# Antibody recognition of a DUF4248 domain-containing protein

The target is a DUF4248 domain-containing protein from Bacteroidaceae: MKEEMEKDERFIIRTYEKAELAHLYNPNMPLVSAMRKLRAWIRRNRQLTDALTATGENKRDHSYTPRQVSLIVAVLGEP

The starting antibody Fv, with heavy (HC) and light (LC) chains each numbered sequentially: VH: EVQLVQSGPELKKPGASVKVSCKASGYTFTSGDINWVRQAPGQGLEWMGWINTRTYKPTYADDFKGRFVFSLDTSVSTAYLQISSLKAEDTAVYYCERGEATSNWGQGTLVTVSS VL: DIQVTQSPSSLSASVGDRVTITCITSTDIGEDLNWYQQKPGKVPKLLISGGEFLEPGVPSRFSGSGSGTDFTLTISSLQPEDVATYYCLQEDDSPETFGQGTKVEIK

This is the structural model for those sequences.
Amino acid sequence: MKEEMEKDERFIIRTYEKAELAHLYNPNMPLVSAMRKLRAWIRRNRQLTDALTATGENKRDHSYTPRQVSLIVAVLGEP
Amino acid sequence: EVQLVQSGPELKKPGASVKVSCKASGYTFTSGDINWVRQAPGQGLEWMGWINTRTYKPTYADDFKGRFVFSLDTSVSTAYLQISSLKAEDTAVYYCERGEATSNWGQGTLVTVSS
Amino acid sequence: DIQVTQSPSSLSASVGDRVTITCITSTDIGEDLNWYQQKPGKVPKLLISGGEFLEPGVPSRFSGSGSGTDFTLTISSLQPEDVATYYCLQEDDSPETFGQGTKVEIK
Repeated sequence: MKEEMEKDERFIIRTYEKAELAHLYNPNMPLVSAMRKLRAWIRRNRQLTDALTATGENKRDHSYTPRQVSLIVAVLGEP
Repeated sequence: EVQLVQSGPELKKPGASVKVSCKASGYTFTSGDINWVRQAPGQGLEWMGWINTRTYKPTYADDFKGRFVFSLDTSVSTAYLQISSLKAEDTAVYYCERGEATSNWGQGTLVTVSS
Repeated sequence: DIQVTQSPSSLSASVGDRVTITCITSTDIGEDLNWYQQKPGKVPKLLISGGEFLEPGVPSRFSGSGSGTDFTLTISSLQPEDVATYYCLQEDDSPETFGQGTKVEIK
């Protein structure tokens, strides 16, 4: 039986499911809404949008790569 | 607090040039775009384009390719709009806007072009 | 370029009325539409991003809906301080395009 991990408030750069990252940014809304809101925030910043497109980010992807997460956090701040 | 503070109103004659400044504070200037928006007196908003604050690369809407130049001085967190060969139809309020998770607008700069 | 047709151009309503403003785009833009409010003599203010998300400090009587080509801004109960011109902006593709604006007045 794995022990439940102690809460760690430090954010780390790694692969995140898109829903996972969206939840971290907006924990008090439904997951679909959180994902749409994160996308809306990203789209408001064209240099971020262009940078993500250059990494090959696809709207059908279920996760962000560590590089993509780094780009997002550099603009939006850590969740 | 995020602020965009623009330079004061300008009165110019046709054929002159003007340079509008937009000084940003309260955030890392290179973390987001600066957009430029025009509003002629009594008219709607018109998107002019944006400048990438990391690469210095501007993008212009078609009607603003030519006489309109976006530039930056990142050492003082300032974006610029330069308009050359001013025409009467350039009379408008020019806004800068930070396109981030929250929207922040400059107070606008009235440029008046008259004989 | 993506055309954005906003309607009506103006409207006059009583305090407490439900007000609906629409934007129709020439192509499917997903949810990439923002709504702005510009009160007389003031700078524009972002109300709604991504078609539906209220910005901090925006009263809950404002709501946005729609996706694809048809988008709606609703004011559930018009207040005197809501007298303004409202603009939508598509940001799906460059150049970004404002609607023509809707002037809202109290009769």

All structures and effects on binding described here are computed predictions, not laboratory measurements.

## The heavy-chain loops and CDR-L2

The first step is HC S103->A, in CDR-H3. The serine's contacts are unknown, because the starting design cannot be placed reliably on the target. The mutation is predicted to disfavor binding, and the starting design remains the incumbent. The variant's placement is also uncertain, so no contact explains the cost of losing the hydroxyl.

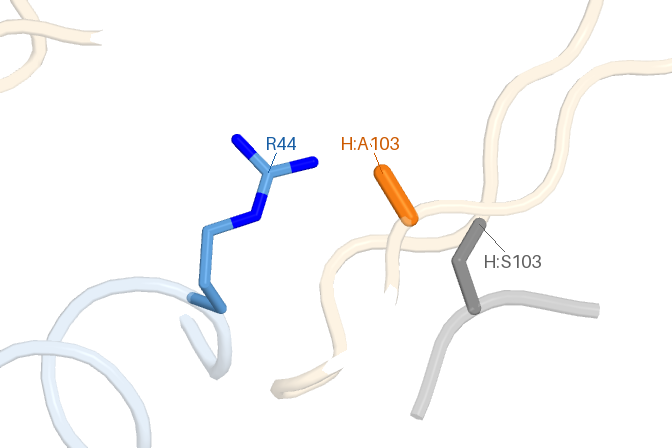
HC S103->A near target R44, with the old side chain in gray, the new one in orange and the target in blue. Only one of the repeated predictions is pictured each time, with dashes for its possible hydrogen bonds; the description keeps to bonds found in a majority of the models.

LC F53->Q replaces an aromatic ring in CDR-L2, its partners likewise unknown, with a polar amide. It is a predicted setback for binding, and F53 stays. No dependable pose emerges, although the ring may offer a packing surface that glutamine lacks.

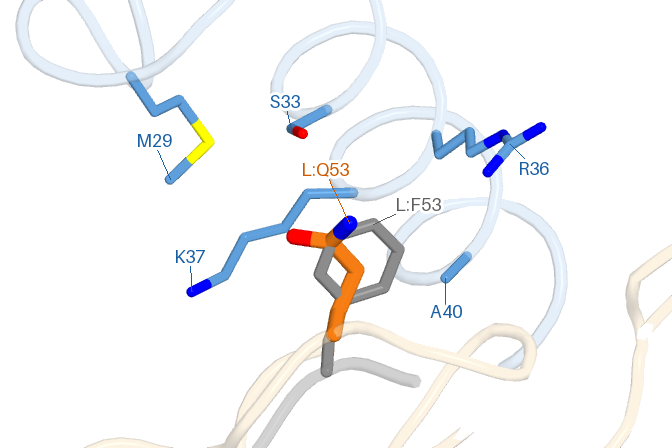
LC F53->Q with target M29, S33, R36, K37 and A40.

HC W50->Q makes a similar exchange in CDR-H2, again with no established contacts. Modelled binding deteriorates versus the incumbent, which keeps W50. The glutamine cannot be located on the target either, so the loss of a broad aromatic face is only a plausible cause.

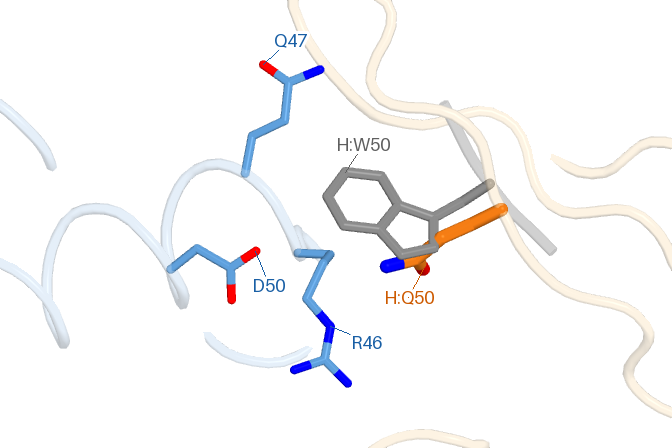
HC W50->Q with target R46, Q47 and D50.

HC R54->E reverses the charge of another CDR-H2 residue with undefined partners. Following this mutation, the complex is expected to be less stable, and R54 is retained. The geometry remains too uncertain to say whether charge or shape is responsible.

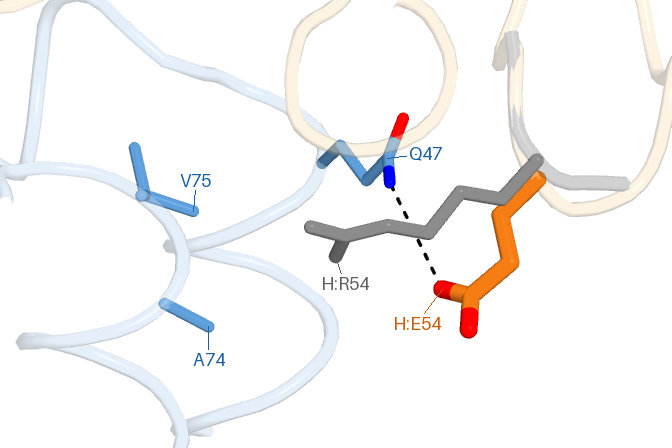
HC R54->E with target Q47, A74 and V75.

## CDR-H3 and target R44

HC E100->N turns a glutamate, whose contacts are unresolved, into a shorter, neutral residue. Predicted binding improves, and this variant becomes the incumbent. The complex now has a credible pose, in which the backbone of HC N100 hydrogen-bonds to target R44. Since that bond uses the main chain, the benefit may be indirect: a smaller, uncharged side chain could let the loop settle against the target.

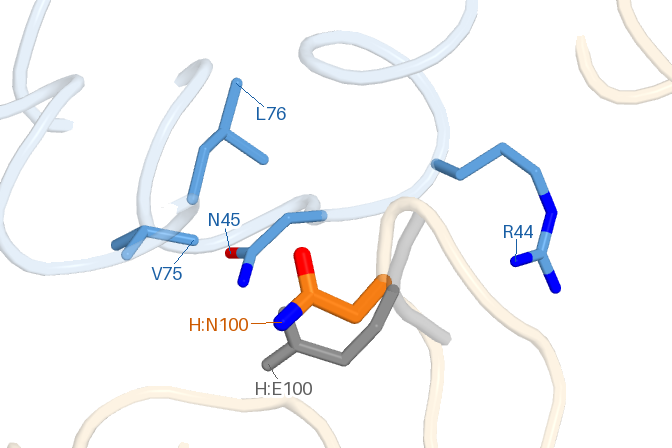
HC E100->N with target R44, N45, V75 and L76.

HC E97->R replaces a glutamate that forms a salt bridge with target R44. The mutation strongly disfavors computed binding and is discarded. The variant has no reliable pose, probably because an attractive ion pair gives way to repulsion between arginines.

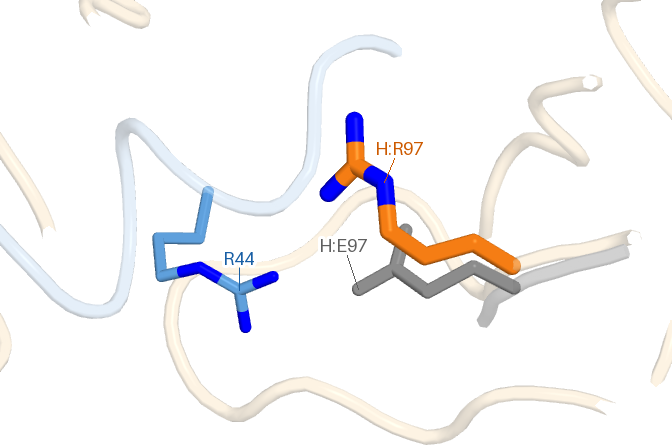
HC E97->R beside target R44, with the variant laid onto the earlier design's pose.

HC A101->Y enlarges a side chain that rests against target W41. It is a predicted improvement and is carried forward. The tyrosine keeps that contact and also reaches target L76, while hydrogen bonds appear from HC N35 to target R46 and from HC N100 to target N45. The ring likely covers hydrophobic surface that a methyl group leaves exposed.

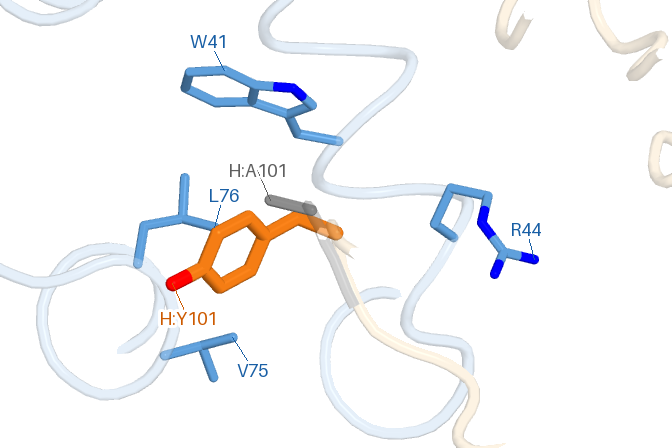
HC A101->Y with target W41, R44, V75 and L76.

## Around target R36, R43 and Q47

HC R54->G removes a side chain that only grazes target Q47. Modelled binding deteriorates sharply versus the incumbent, so R54 stays. Glycine still grazes the same residue, HC N52 gains a hydrogen bond to it, and HC N100 loses its bond to target N45. These shifts hardly explain so large a drop; glycine may make CDR-H2 too flexible.

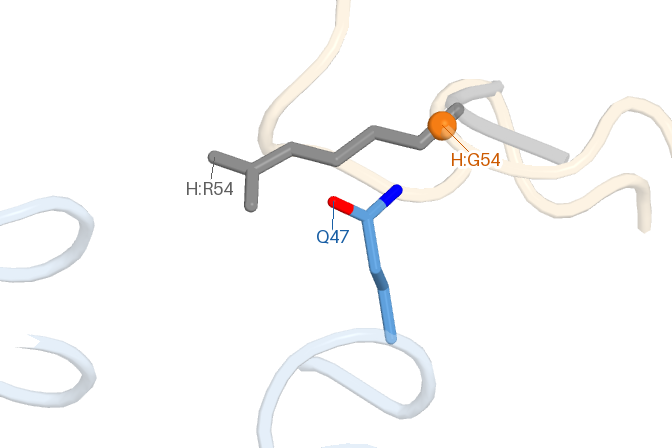
HC R54->G beside target Q47.

The next step pairs HC D33->R with LC E52->G. HC D33, in CDR-H1, lies against target N45 and R46, forms a salt bridge with the latter, and hydrogen-bonds to the backbone of target R46 and Q47 and to the Q47 side chain. LC E52, in CDR-L2, forms a salt bridge with target R36. Following both mutations, the predicted complex is far less stable, and neither is kept. It no longer has a trustworthy pose. Removing acidic partners from target arginines is a likely cause, but the blame cannot be divided between the mutations.

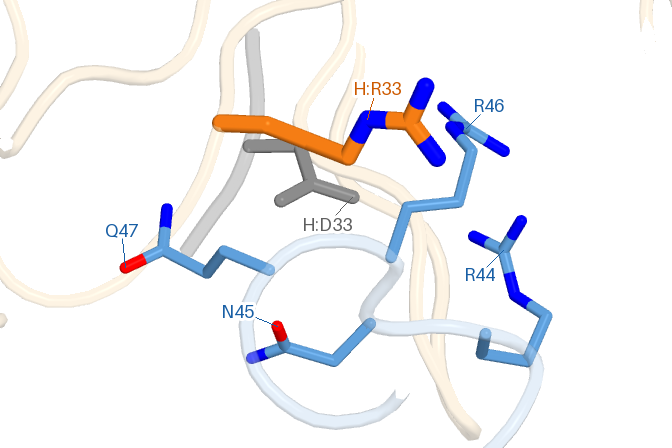
HC D33->R with target R44, N45, R46 and Q47, the variant laid onto the earlier design's pose.

HC R54->Y comes together with LC D92->Y. The arginine brushes target Q47, and the aspartate, in CDR-L3, hydrogen-bonds through its backbone to target R43. Computed binding improves, and both tyrosines enter the incumbent. Each repeats its predecessor's contact. Elsewhere, HC W50 gains packing against target D50, HC N35 trades its hydrogen bond to target R46 for packing, and HC D33 loses its contact with target N45 and its bond to the backbone of target Q47. The gain may reflect a resettling of the heavy chain, though this step alone credits neither mutation.

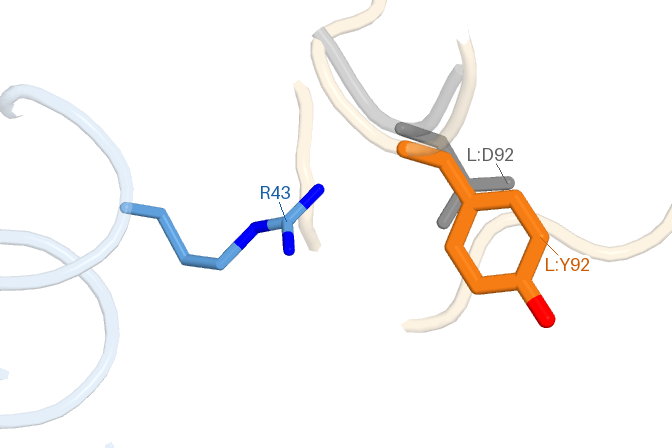
LC D92->Y beside target R43.

## Backbone contacts with target R43 and R44

HC G99->P and HC N100->D alter adjacent CDR-H3 residues. The glycine lightly touches target R44, N45 and R46. The asparagine hydrogen-bonds to target N45, and its backbone bonds to both the backbone and side chain of target R44. The pair is a major predicted setback and is dropped. HC P99 and D100 each bond through their backbone to target R44, but the backbone-to-backbone bond and the link to target N45 disappear.

Farther away, HC N52 gains a hydrogen bond to target Q47 and LC E31 a salt bridge with target R36, while HC T30 loses its bond to target Q47 and the recently gained packing of HC N35 and W50 vanishes. Proline may distort the loop, or an acid may suit position 100 poorly, as the earlier glutamate suggests.

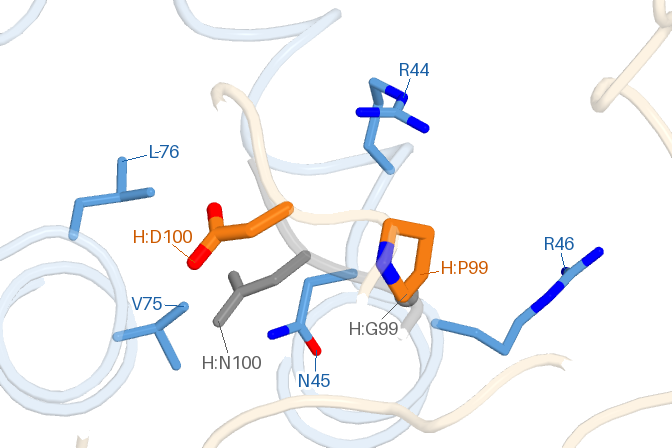
HC G99->P and HC N100->D with target R44, N45, R46, V75 and L76.

LC Y92->D restores the original residue where the tyrosine's backbone bonds to target R43. Predicted binding holds about steady, and the incumbent keeps Y92. Aspartate makes the same bond, which presumably explains why the side chain matters little. By inference, HC R54->Y supplies most of the earlier paired gain.

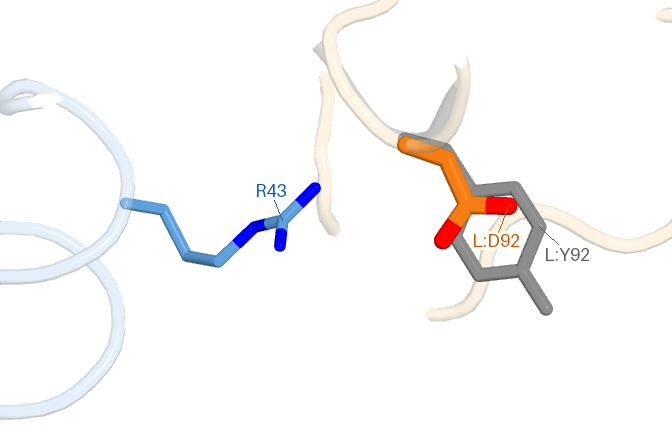
LC Y92->D beside target R43.

## CDR-H1 and CDR-L2

HC T30->S is combined with LC G50->L. The threonine's backbone hydrogen-bonds to target Q47, and the glycine just reaches target R36 and A40. Following these mutations, the modelled complex is much less stable, and both are rejected. No reliable pose remains. Leucine may crowd the target helix where glycine leaves room, but a cost from the milder serine substitution cannot be excluded.

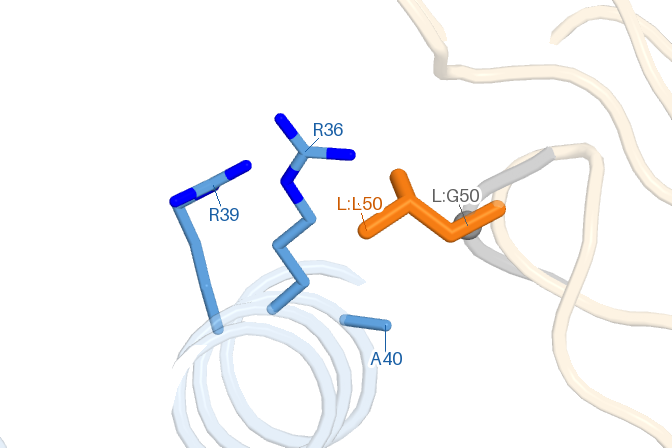
LC G50->L with target R36, R39 and A40.

HC G32->S adds a small side chain at a position in faint contact with target N45 and Q47. Binding is predicted to improve, making this the new incumbent. Serine touches the same residues just as faintly, and HC N100 loses its hydrogen bond to target N45, which therefore seems dispensable. The contacts do not explain the gain; serine may steady CDR-H1.

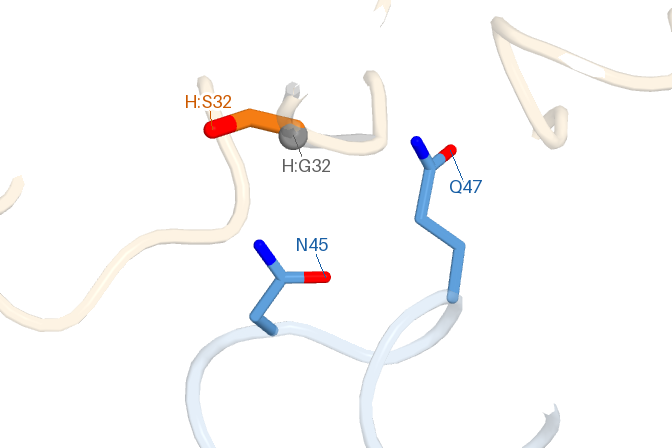
HC G32->S with target N45 and Q47.

HC S31->N changes the neighboring residue, whose backbone hydrogen-bonds to target N45. Its influence on computed binding is roughly neutral, so S31 stays. Asparagine preserves that bond and adds another to the backbone of target A74, which perhaps only repays the cost of displacing water.

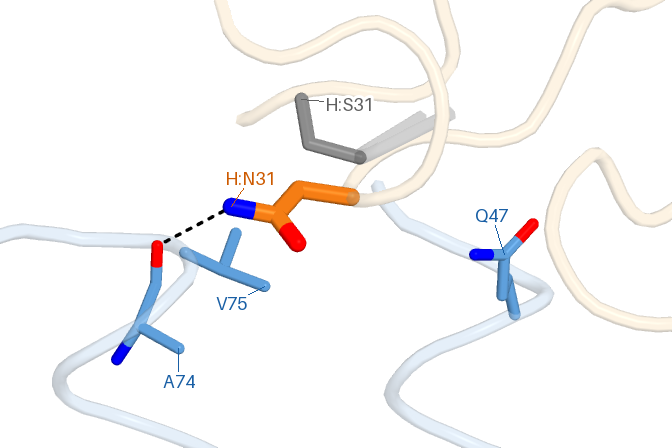
HC S31->N with target Q47, A74 and V75.

## The whole interface

The best design carries HC G32->S, HC R54->Y, HC E100->N, HC A101->Y and LC D92->Y. It is predicted to bind far better than the starting design, with a confidently modelled interface.

Its sequence is: VH: EVQLVQSGPELKKPGASVKVSCKASGYTFTSSDINWVRQAPGQGLEWMGWINTYTYKPTYADDFKGRFVFSLDTSVSTAYLQISSLKAEDTAVYYCERGNYTSNWGQGTLVTVSS VL: DIQVTQSPSSLSASVGDRVTITCITSTDIGEDLNWYQQKPGKVPKLLISGGEFLEPGVPSRFSGSGSGTDFTLTISSLQPEDVATYYCLQEYDSPETFGQGTKVEIK

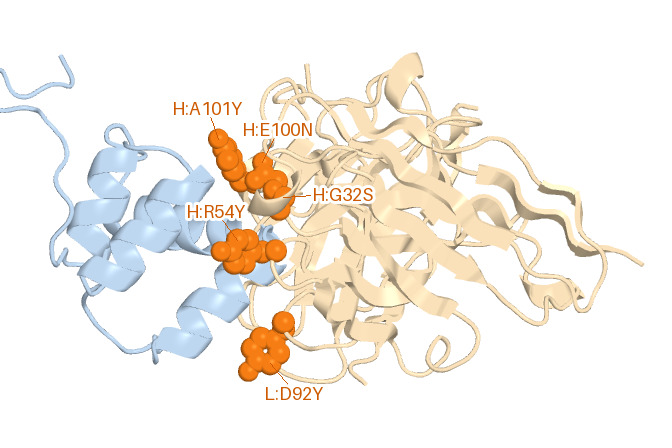
The final complex, with the target in pale blue, the binder in pale orange and side chains that differ from the start as orange spheres.

The predictions favor a binder that meets this target's arginines with acidic side chains. HC E97 pairs with target R44, HC D33 and LC E96 with target R46, LC E52 with target R36, and LC D32 with target R39 and R43. Acids are not favored everywhere, however: asparagine outperforms glutamate at HC 100, and glutamate is a setback at HC 54.

Aromatic rings supply much of the packing: HC Y101 against target W41 and L76, HC W50 against target R46, Q47 and D50, and LC F53 against target S33, R36 and K37. Backbone hydrogen bonds from HC 30, 31, 53 and 100 and LC 91 and 92 hold the target stretch from R43 to Q47. Tyrosine at HC 54 and serine at HC 32 also appear favored, despite scant direct contact.

The predictions argue against reversing the charge at HC 97, replacing HC W50 or LC F53 with glutamine, and placing glycine at HC 54 or alanine at HC 103. On evidence from paired mutations only, they also discourage removing the acids at HC 33 and LC 52, introducing proline and aspartate at HC 99 and 100, and combining a bulky LC 50 with serine at HC 30.